# A minibinder against bacterial 3-oxoacyl-ACP reductase

This site on bacterial 3-oxoacyl-ACP reductase posed a mixed chemical problem. A β-strand offered backbone hydrogen bonds, a neighbouring helix presented aliphatic side chains, and polar and charged groups lay around both. A binder had to cover the nonpolar surface while compensating any polar group it shielded from water. All structures and effects described here were predicted, and none rests on a binding measurement.

Target sequence: MIERRYGKIINISSQAGRYASELAGPYYAAAKAGQLGFTRQLALKLGPYGIYVNAITPGVIISGPRVEKMWLTSTEKDRQEMVSKIPLRRLGMAEEIANVVVFLASDESSYITGVTIDVNGGRFMS

Starting binder sequence: SSPFIYITVSDEFAGDEDLQEAYSEFIELSMEMGENGIPLSKSIIVKFVNIILNVDDADEEERKELLVEFIDLINELKDALDKARSN

In silico complex, binder last:
Amino acid sequence: MIERRYGKIINISSQAGRYASELAGPYYAAAKAGQLGFTRQLALKLGPYGIYVNAITPGVIISGPRVEKMWLTSTEKDRQEMVSKIPLRRLGMAEEIANVVVFLASDESSYITGVTIDVNGGRFMS
Amino acid sequence: SSPFIYITVSDEFAGDEDLQEAYSEFIELSMEMGENGIPLSKSIIVKFVNIILNVDDADEEERKELLVEFIDLINELKDALDKARSN
Repeated sequence: MIERRYGKIINISSQAGRYASELAGPYYAAAKAGQLGFTRQLALKLGPYGIYVNAITPGVIISGPRVEKMWLTSTEKDRQEMVSKIPLRRLGMAEEIANVVVFLASDESSYITGVTIDVNGGRFMS
Repeated sequence: SSPFIYITVSDEFAGDEDLQEAYSEFIELSMEMGENGIPLSKSIIVKFVNIILNVDDADEEERKELLVEFIDLINELKDALDKARSN
């Protein structure tokens, strides 16, 4: 039954788990930060079994038509203020988060476990 | 190779039984795909990431739309498993 003993666990958290934001409630922020600690502890316990455990902390992402509409109905001033805080000067795309998930799920990440990867255009640096 | 892949979230679907059930089914199917050597395609991963990223701010009507998207995604996984079993 247990012939292929390896796997990839990828926790999707949020930059709310990394720093305080007025947009996130305390329980949401605690849950997201807890995912990062959980990632480290699971990686420690499951590594001997060939199971990798990593986390991703997305920044501000245009994730579909709803979020894109909200973005486009913001004033130009508000849009500029938001992207000015991002070194790459743009929002991310869901595909850019998925690219990191694919990498963490692949054999190319074979020595990476227990880490949190911030995918946020440089908005927050740890 | 096709490792077992488990993409998790914290409590994004808490308080919505339909979305939580869809999430549980997606996880079960993705684990079954890994056991059968069928990789999760990037297209499927993008669709799942879109659902996760939109759920926190979604109102009741938007959550119904997300559920339809989630069910469509689940059907894609079922189709992939069915094709693998037919071969």

In the starting model, the 87-residue binder paired its strand with target K8, I10 and I12 and laid its third helix across target A94 to V102. Mutations always refer to the binder, and each variant was built on, and compared with, the best design so far.

## The helical face and the paired strand

With D11→E/K42→A/N50→K, the complex seemed more tightly bound in the prediction. Binder K42 had formed a salt bridge with target E95 and a hydrogen bond with N99, whereas alanine kept only the contact with V102. K50 grazed target S63, A94 and E95, and E11 had no steady partner. The pose shifted, bringing binder I45 against V102 and V49 against I12 and A98. Removing the long lysine may have let the helix settle, although no mutation was tested alone. All three were carried forward.

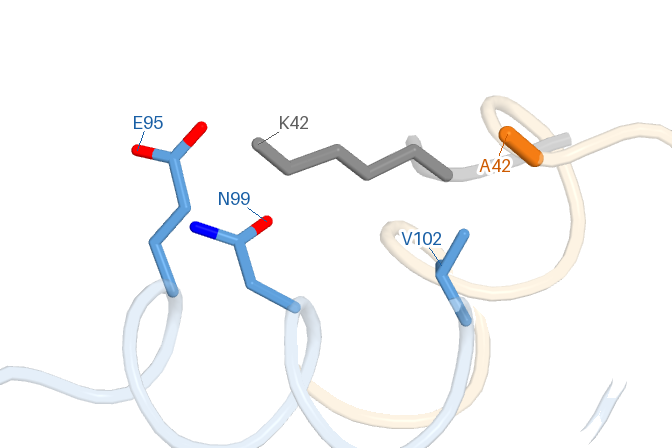
K42→A beside target E95, N99 and V102, with the old side chain gray, the new one orange and target residues blue. These views use one predicted model apiece and draw its polar contacts as dashes; the text follows the consensus of the predictions, so the two can differ.

The Y6→I/I45→V/L53→Q variant sharply reduced predicted binding. Binder L53 had rested against target I61, A94 and I97, but the polar glutamine lay against S63 instead. V45 exchanged target V102 for A98, and I6 kept its backbone pairing but lost I9. The pose shifted again, and the loss of hydrophobic contacts plausibly contributed.

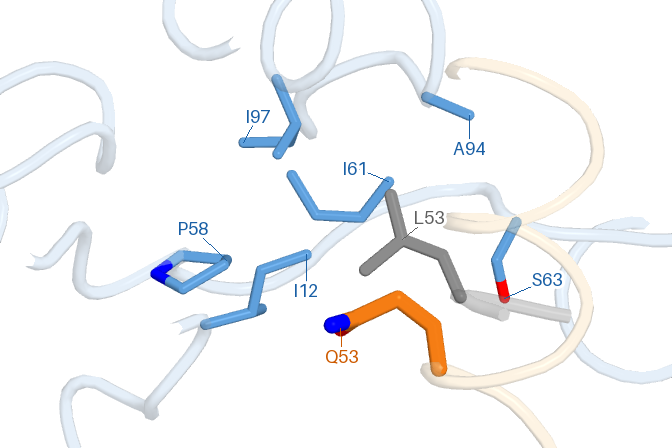
L53→Q with target P58, I61, S63, A94 and I97.

The computed verdict on T8→N/V9→A was a probable gain in affinity. Like threonine, binder N8 paired with the backbone of target I10 and I12 and hydrogen-bonded to N11, but it also lay more closely against N11. A9 still touched I12. As the pose adjusted, salt bridges formed from binder E12 to target K32 and from K50 to target E95. An amide suits an asparagine partner because it both donates and accepts hydrogen bonds, but the gain belonged to the pair of mutations. Both were kept in the new best design so far.

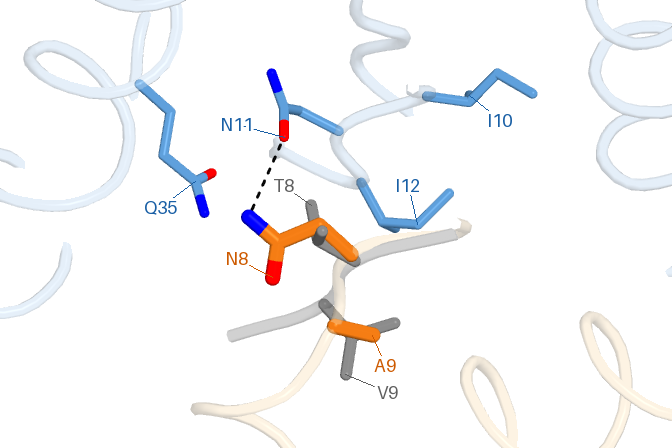
T8→N/V9→A with target I10, N11, I12 and Q35.

Introducing N8→D/A42→V greatly lowered the predicted affinity. Binder D8 retained the backbone pairing but lost the hydrogen bond to target N11, while V42 touched target V102 as alanine had. An unsatisfied carboxylate in the interface was a likely cost, though valine's bulk could not be excluded.

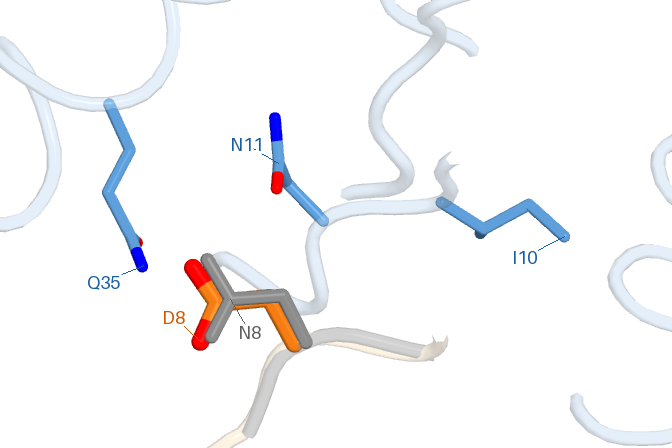
N8→D with target I10, N11 and Q35.

## Helices 2 and 3 and the start of the strand

With M31→I/A42→D, the modelled complex seemed just as tightly bound, and the best design so far was retained. Neither side chain at binder position 31, in helix 2, contacted the target steadily. D42 still met target V102, suggesting that this position had enough access to water to tolerate a charge.

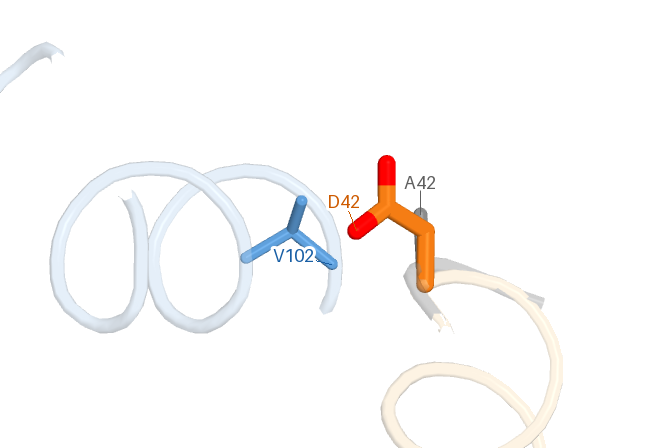
A42→D beside target V102.

The M31→I/N54→Q variant did essentially nothing to predicted binding. Binder position 31 again had no steady partner. In helix 3, the longer Q54 reached target G64 as well as S63, with no apparent benefit.

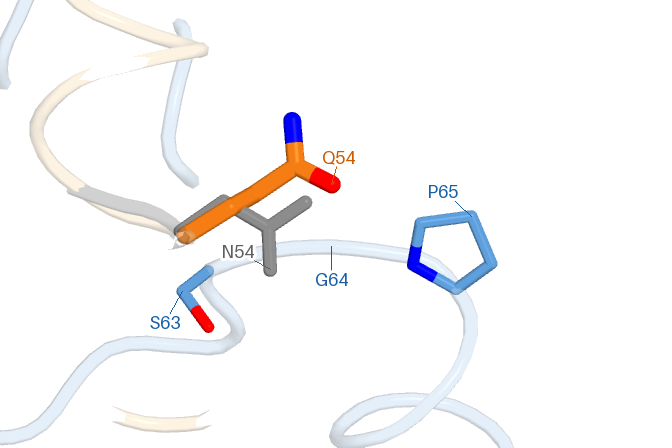
N54→Q with target S63, G64 and P65.

For F4→R/M31→L, the calculation indicated no real difference in affinity. The binder's F4 had touched target Y6, G7 and I51, whereas arginine turned toward target M1 and R4, and L31 brushed M1. Backbone bonds to target Y6 and K8 persisted, so the main chain may have mattered more here than the ring.

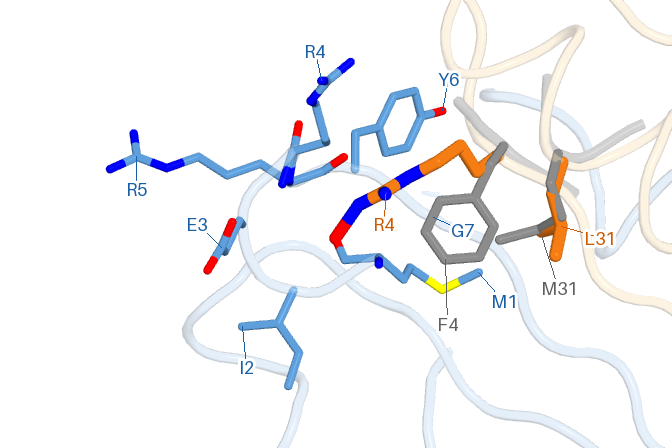
F4→R/M31→L alongside target residues M1 to G7.

## Helix 3 and the middle of the strand

Introducing I45→Y/D57→E lowered the expected affinity severely. Binder Y45 still touched target V101 and V102, but the nearby A42–V102 and V49–V101 contacts disappeared, as though the ring had propped the helix away. E57 gained a salt bridge with target R66 but gave up aspartate's hydrogen bond to S63 and contact with V67. Either mutation could have been responsible.

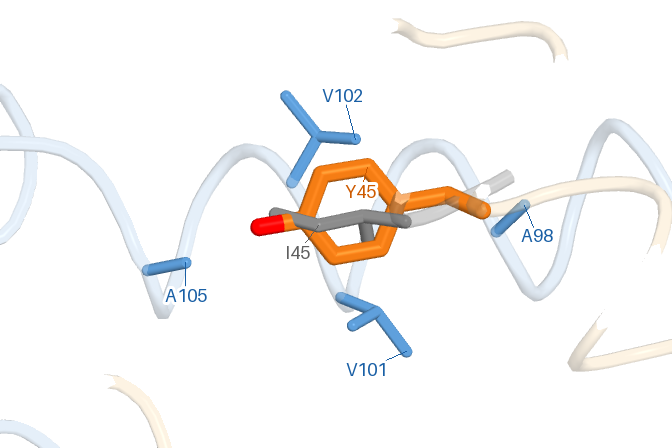
I45→Y with target A98, V101, V102 and A105.

With N8→K/K50→R/E62→R, the predicted complex seemed far more loosely bound. Lysine at binder position 8 lost the hydrogen bond to target N11, as aspartate had. R50 preserved the salt bridge to target E95, and R62 only skimmed P65, much as glutamate had skimmed R66. The binder's A9–I12, E12–K32 and D57–S63 contacts with the target also went, so the disruption was widespread.

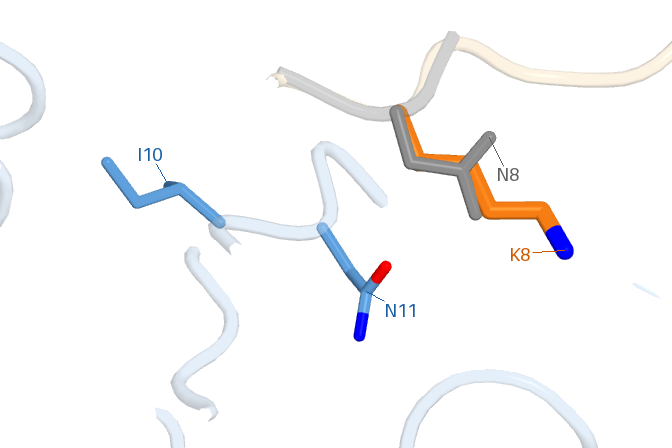
N8→K with target I10 and N11.

The E12→Y/E35→D/V46→I variant left computed binding essentially unchanged. Binder Y12 traded the salt bridge with target K32 for contact with I12 and a hydrogen bond to the S13 backbone. D35 formed a salt bridge with target R5, and I46 reached V102 in addition to A98. These changes may have cancelled or may each have been small.

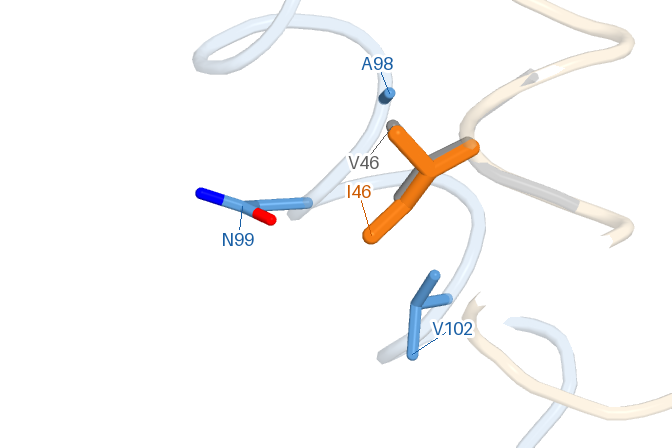
V46→I with target A98, N99 and V102.

The modelled assessment of I45→L/N54→H was that affinity probably did not change. Binder L45 kept target V102 but lost V101, and H54 moved from target S63 to G64. An aliphatic side chain of isoleucine's size thus appeared acceptable at position 45.

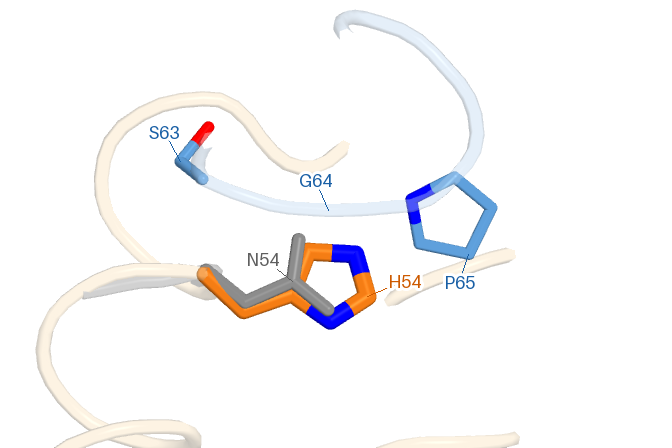
N54→H with target S63, G64 and P65.

Introducing N8→L/D57→Q caused a large fall in predicted affinity. Binder L8 lay against target I9 and N11, but its side chain could not form a hydrogen bond. Q57 lost target S63 and V67, making only a backbone hydrogen bond with R66. All three replacements of N8 had lost the bond to N11 and fared poorly, as had both replacements of D57, although none was tested alone.

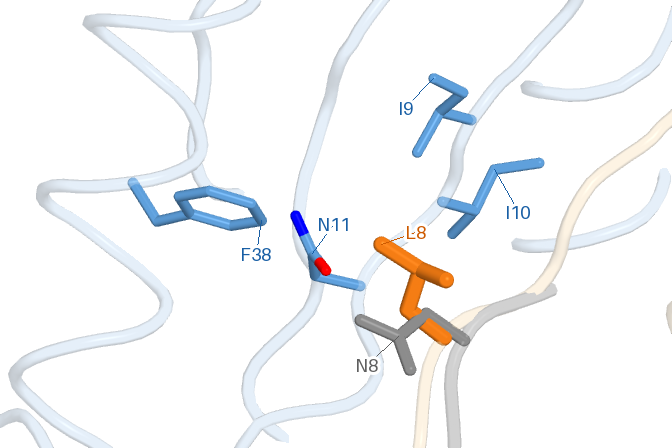
N8→L with target I9, I10, N11 and F38.

## Contacts around target I12 and the S63 loop

With Y6→L/E12→W/I52→W, the complex was predicted to be more loosely bound. Binder L6 kept tyrosine's backbone pairing and contact with target I9. W12 touched target I12, S13 and K32 but could not form the salt bridge. W52 extended beyond I12 to target I56, P58 and I97, while binder D57 lost its bond to S63. Two added indoles may have crowded the interface, but the contacts did not establish a cause.

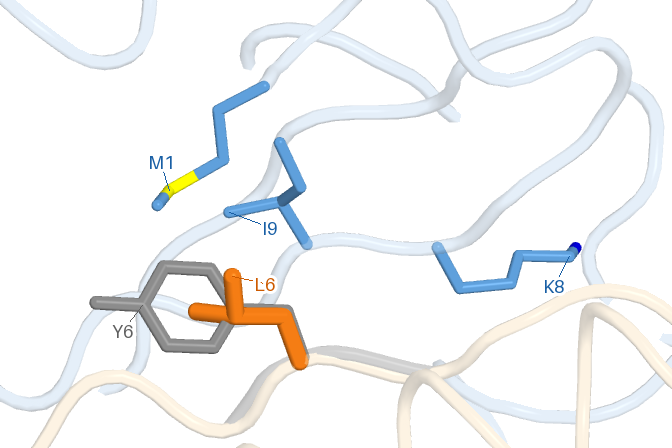
Y6→L with target M1, K8 and I9.

The A9→V/L53→E variant reduced predicted binding. Binder V9 still touched target I12, but E53 made only glancing contact with I61, A94 and I97, where leucine had been seated. The salt bridge from binder E12 to target K32 was also lost. As with glutamine, a polar group probably suited this hydrophobic patch poorly, though the return to V9 may have contributed.

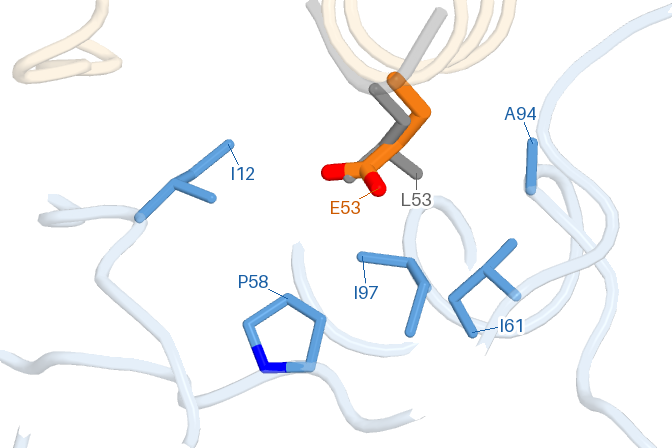
L53→E with target I12, P58, I61, A94 and I97.

For S1→D/N54→Y, the prediction was of no real change in affinity. Binder position 1 remained at the fringe of target Y6. Y54 spread over target S63, G64 and P65 and hydrogen-bonded to the R66 backbone. As with glutamine and histidine here, new loop contacts brought no evident advantage.

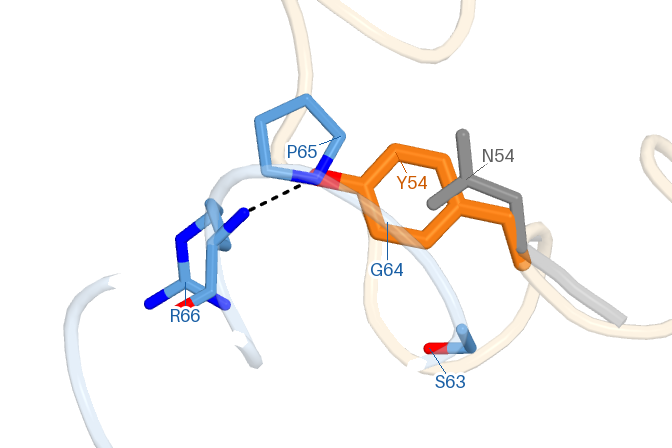
N54→Y with target S63, G64, P65 and R66.

Introducing E35→D/K50→V preserved the computed affinity without improving it. Binder D35 again formed a salt bridge with target R5, while V50 touched A94 and E95 without lysine's charge pairing. The bridge to E95 therefore seemed dispensable, at least with these new contacts present.

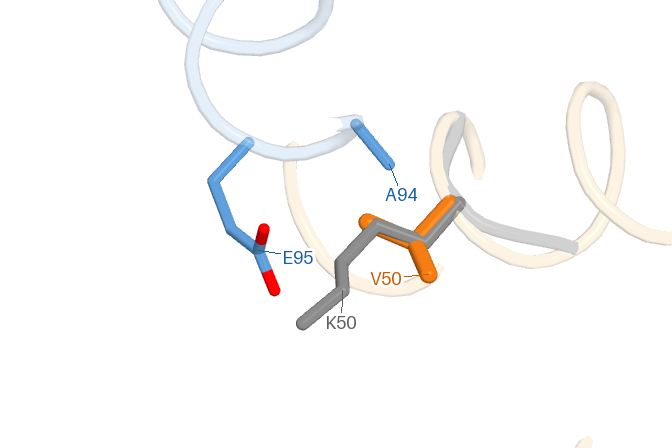
K50→V with target A94 and E95.

## The final interface

The best design overall carried T8→N/V9→A/D11→E/K42→A/N50→K. It was predicted to bind far better than the starting design, with a confidently modelled interface.

Final binder sequence: SSPFIYINASEEFAGDEDLQEAYSEFIELSMEMGENGIPLSASIIVKFVKIILNVDDADEEERKELLVEFIDLINELKDALDKARSN

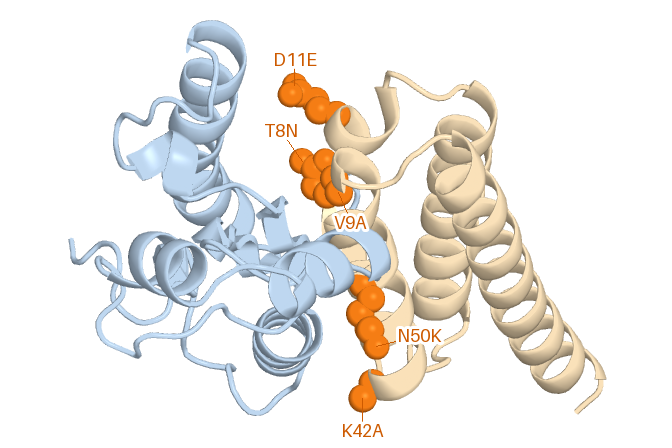
The final complex, with the target pale blue, the binder pale orange and side chains differing from the start shown as orange spheres.

The predictions favored a binder strand paired through positions 4, 6 and 8 with target Y6, K8, I10 and I12. At binder position 8, they favored a short, neutral side chain that hydrogen-bonded to target N11, with asparagine next to a small A9. On helix 3, they favored a short side chain at 42 and medium-sized aliphatic residues at 45, 46 and 49 over target A98, V101 and V102. The preferred designs also kept binder I52 against target I12, L53 against I61, A94 and I97, and D57 bonded to S63.

Binder positions 1, 4, 31, 35 and 54 tolerated substitution, and individual salt bridges appeared exchangeable. Although always tested alongside other mutations, the changes the predictions argued against were charged or purely hydrophobic residues at 8, polar residues at 53, longer side chains at 57, large aromatics at 45 or 52, valine at 45 and replacement of the binder's Y6.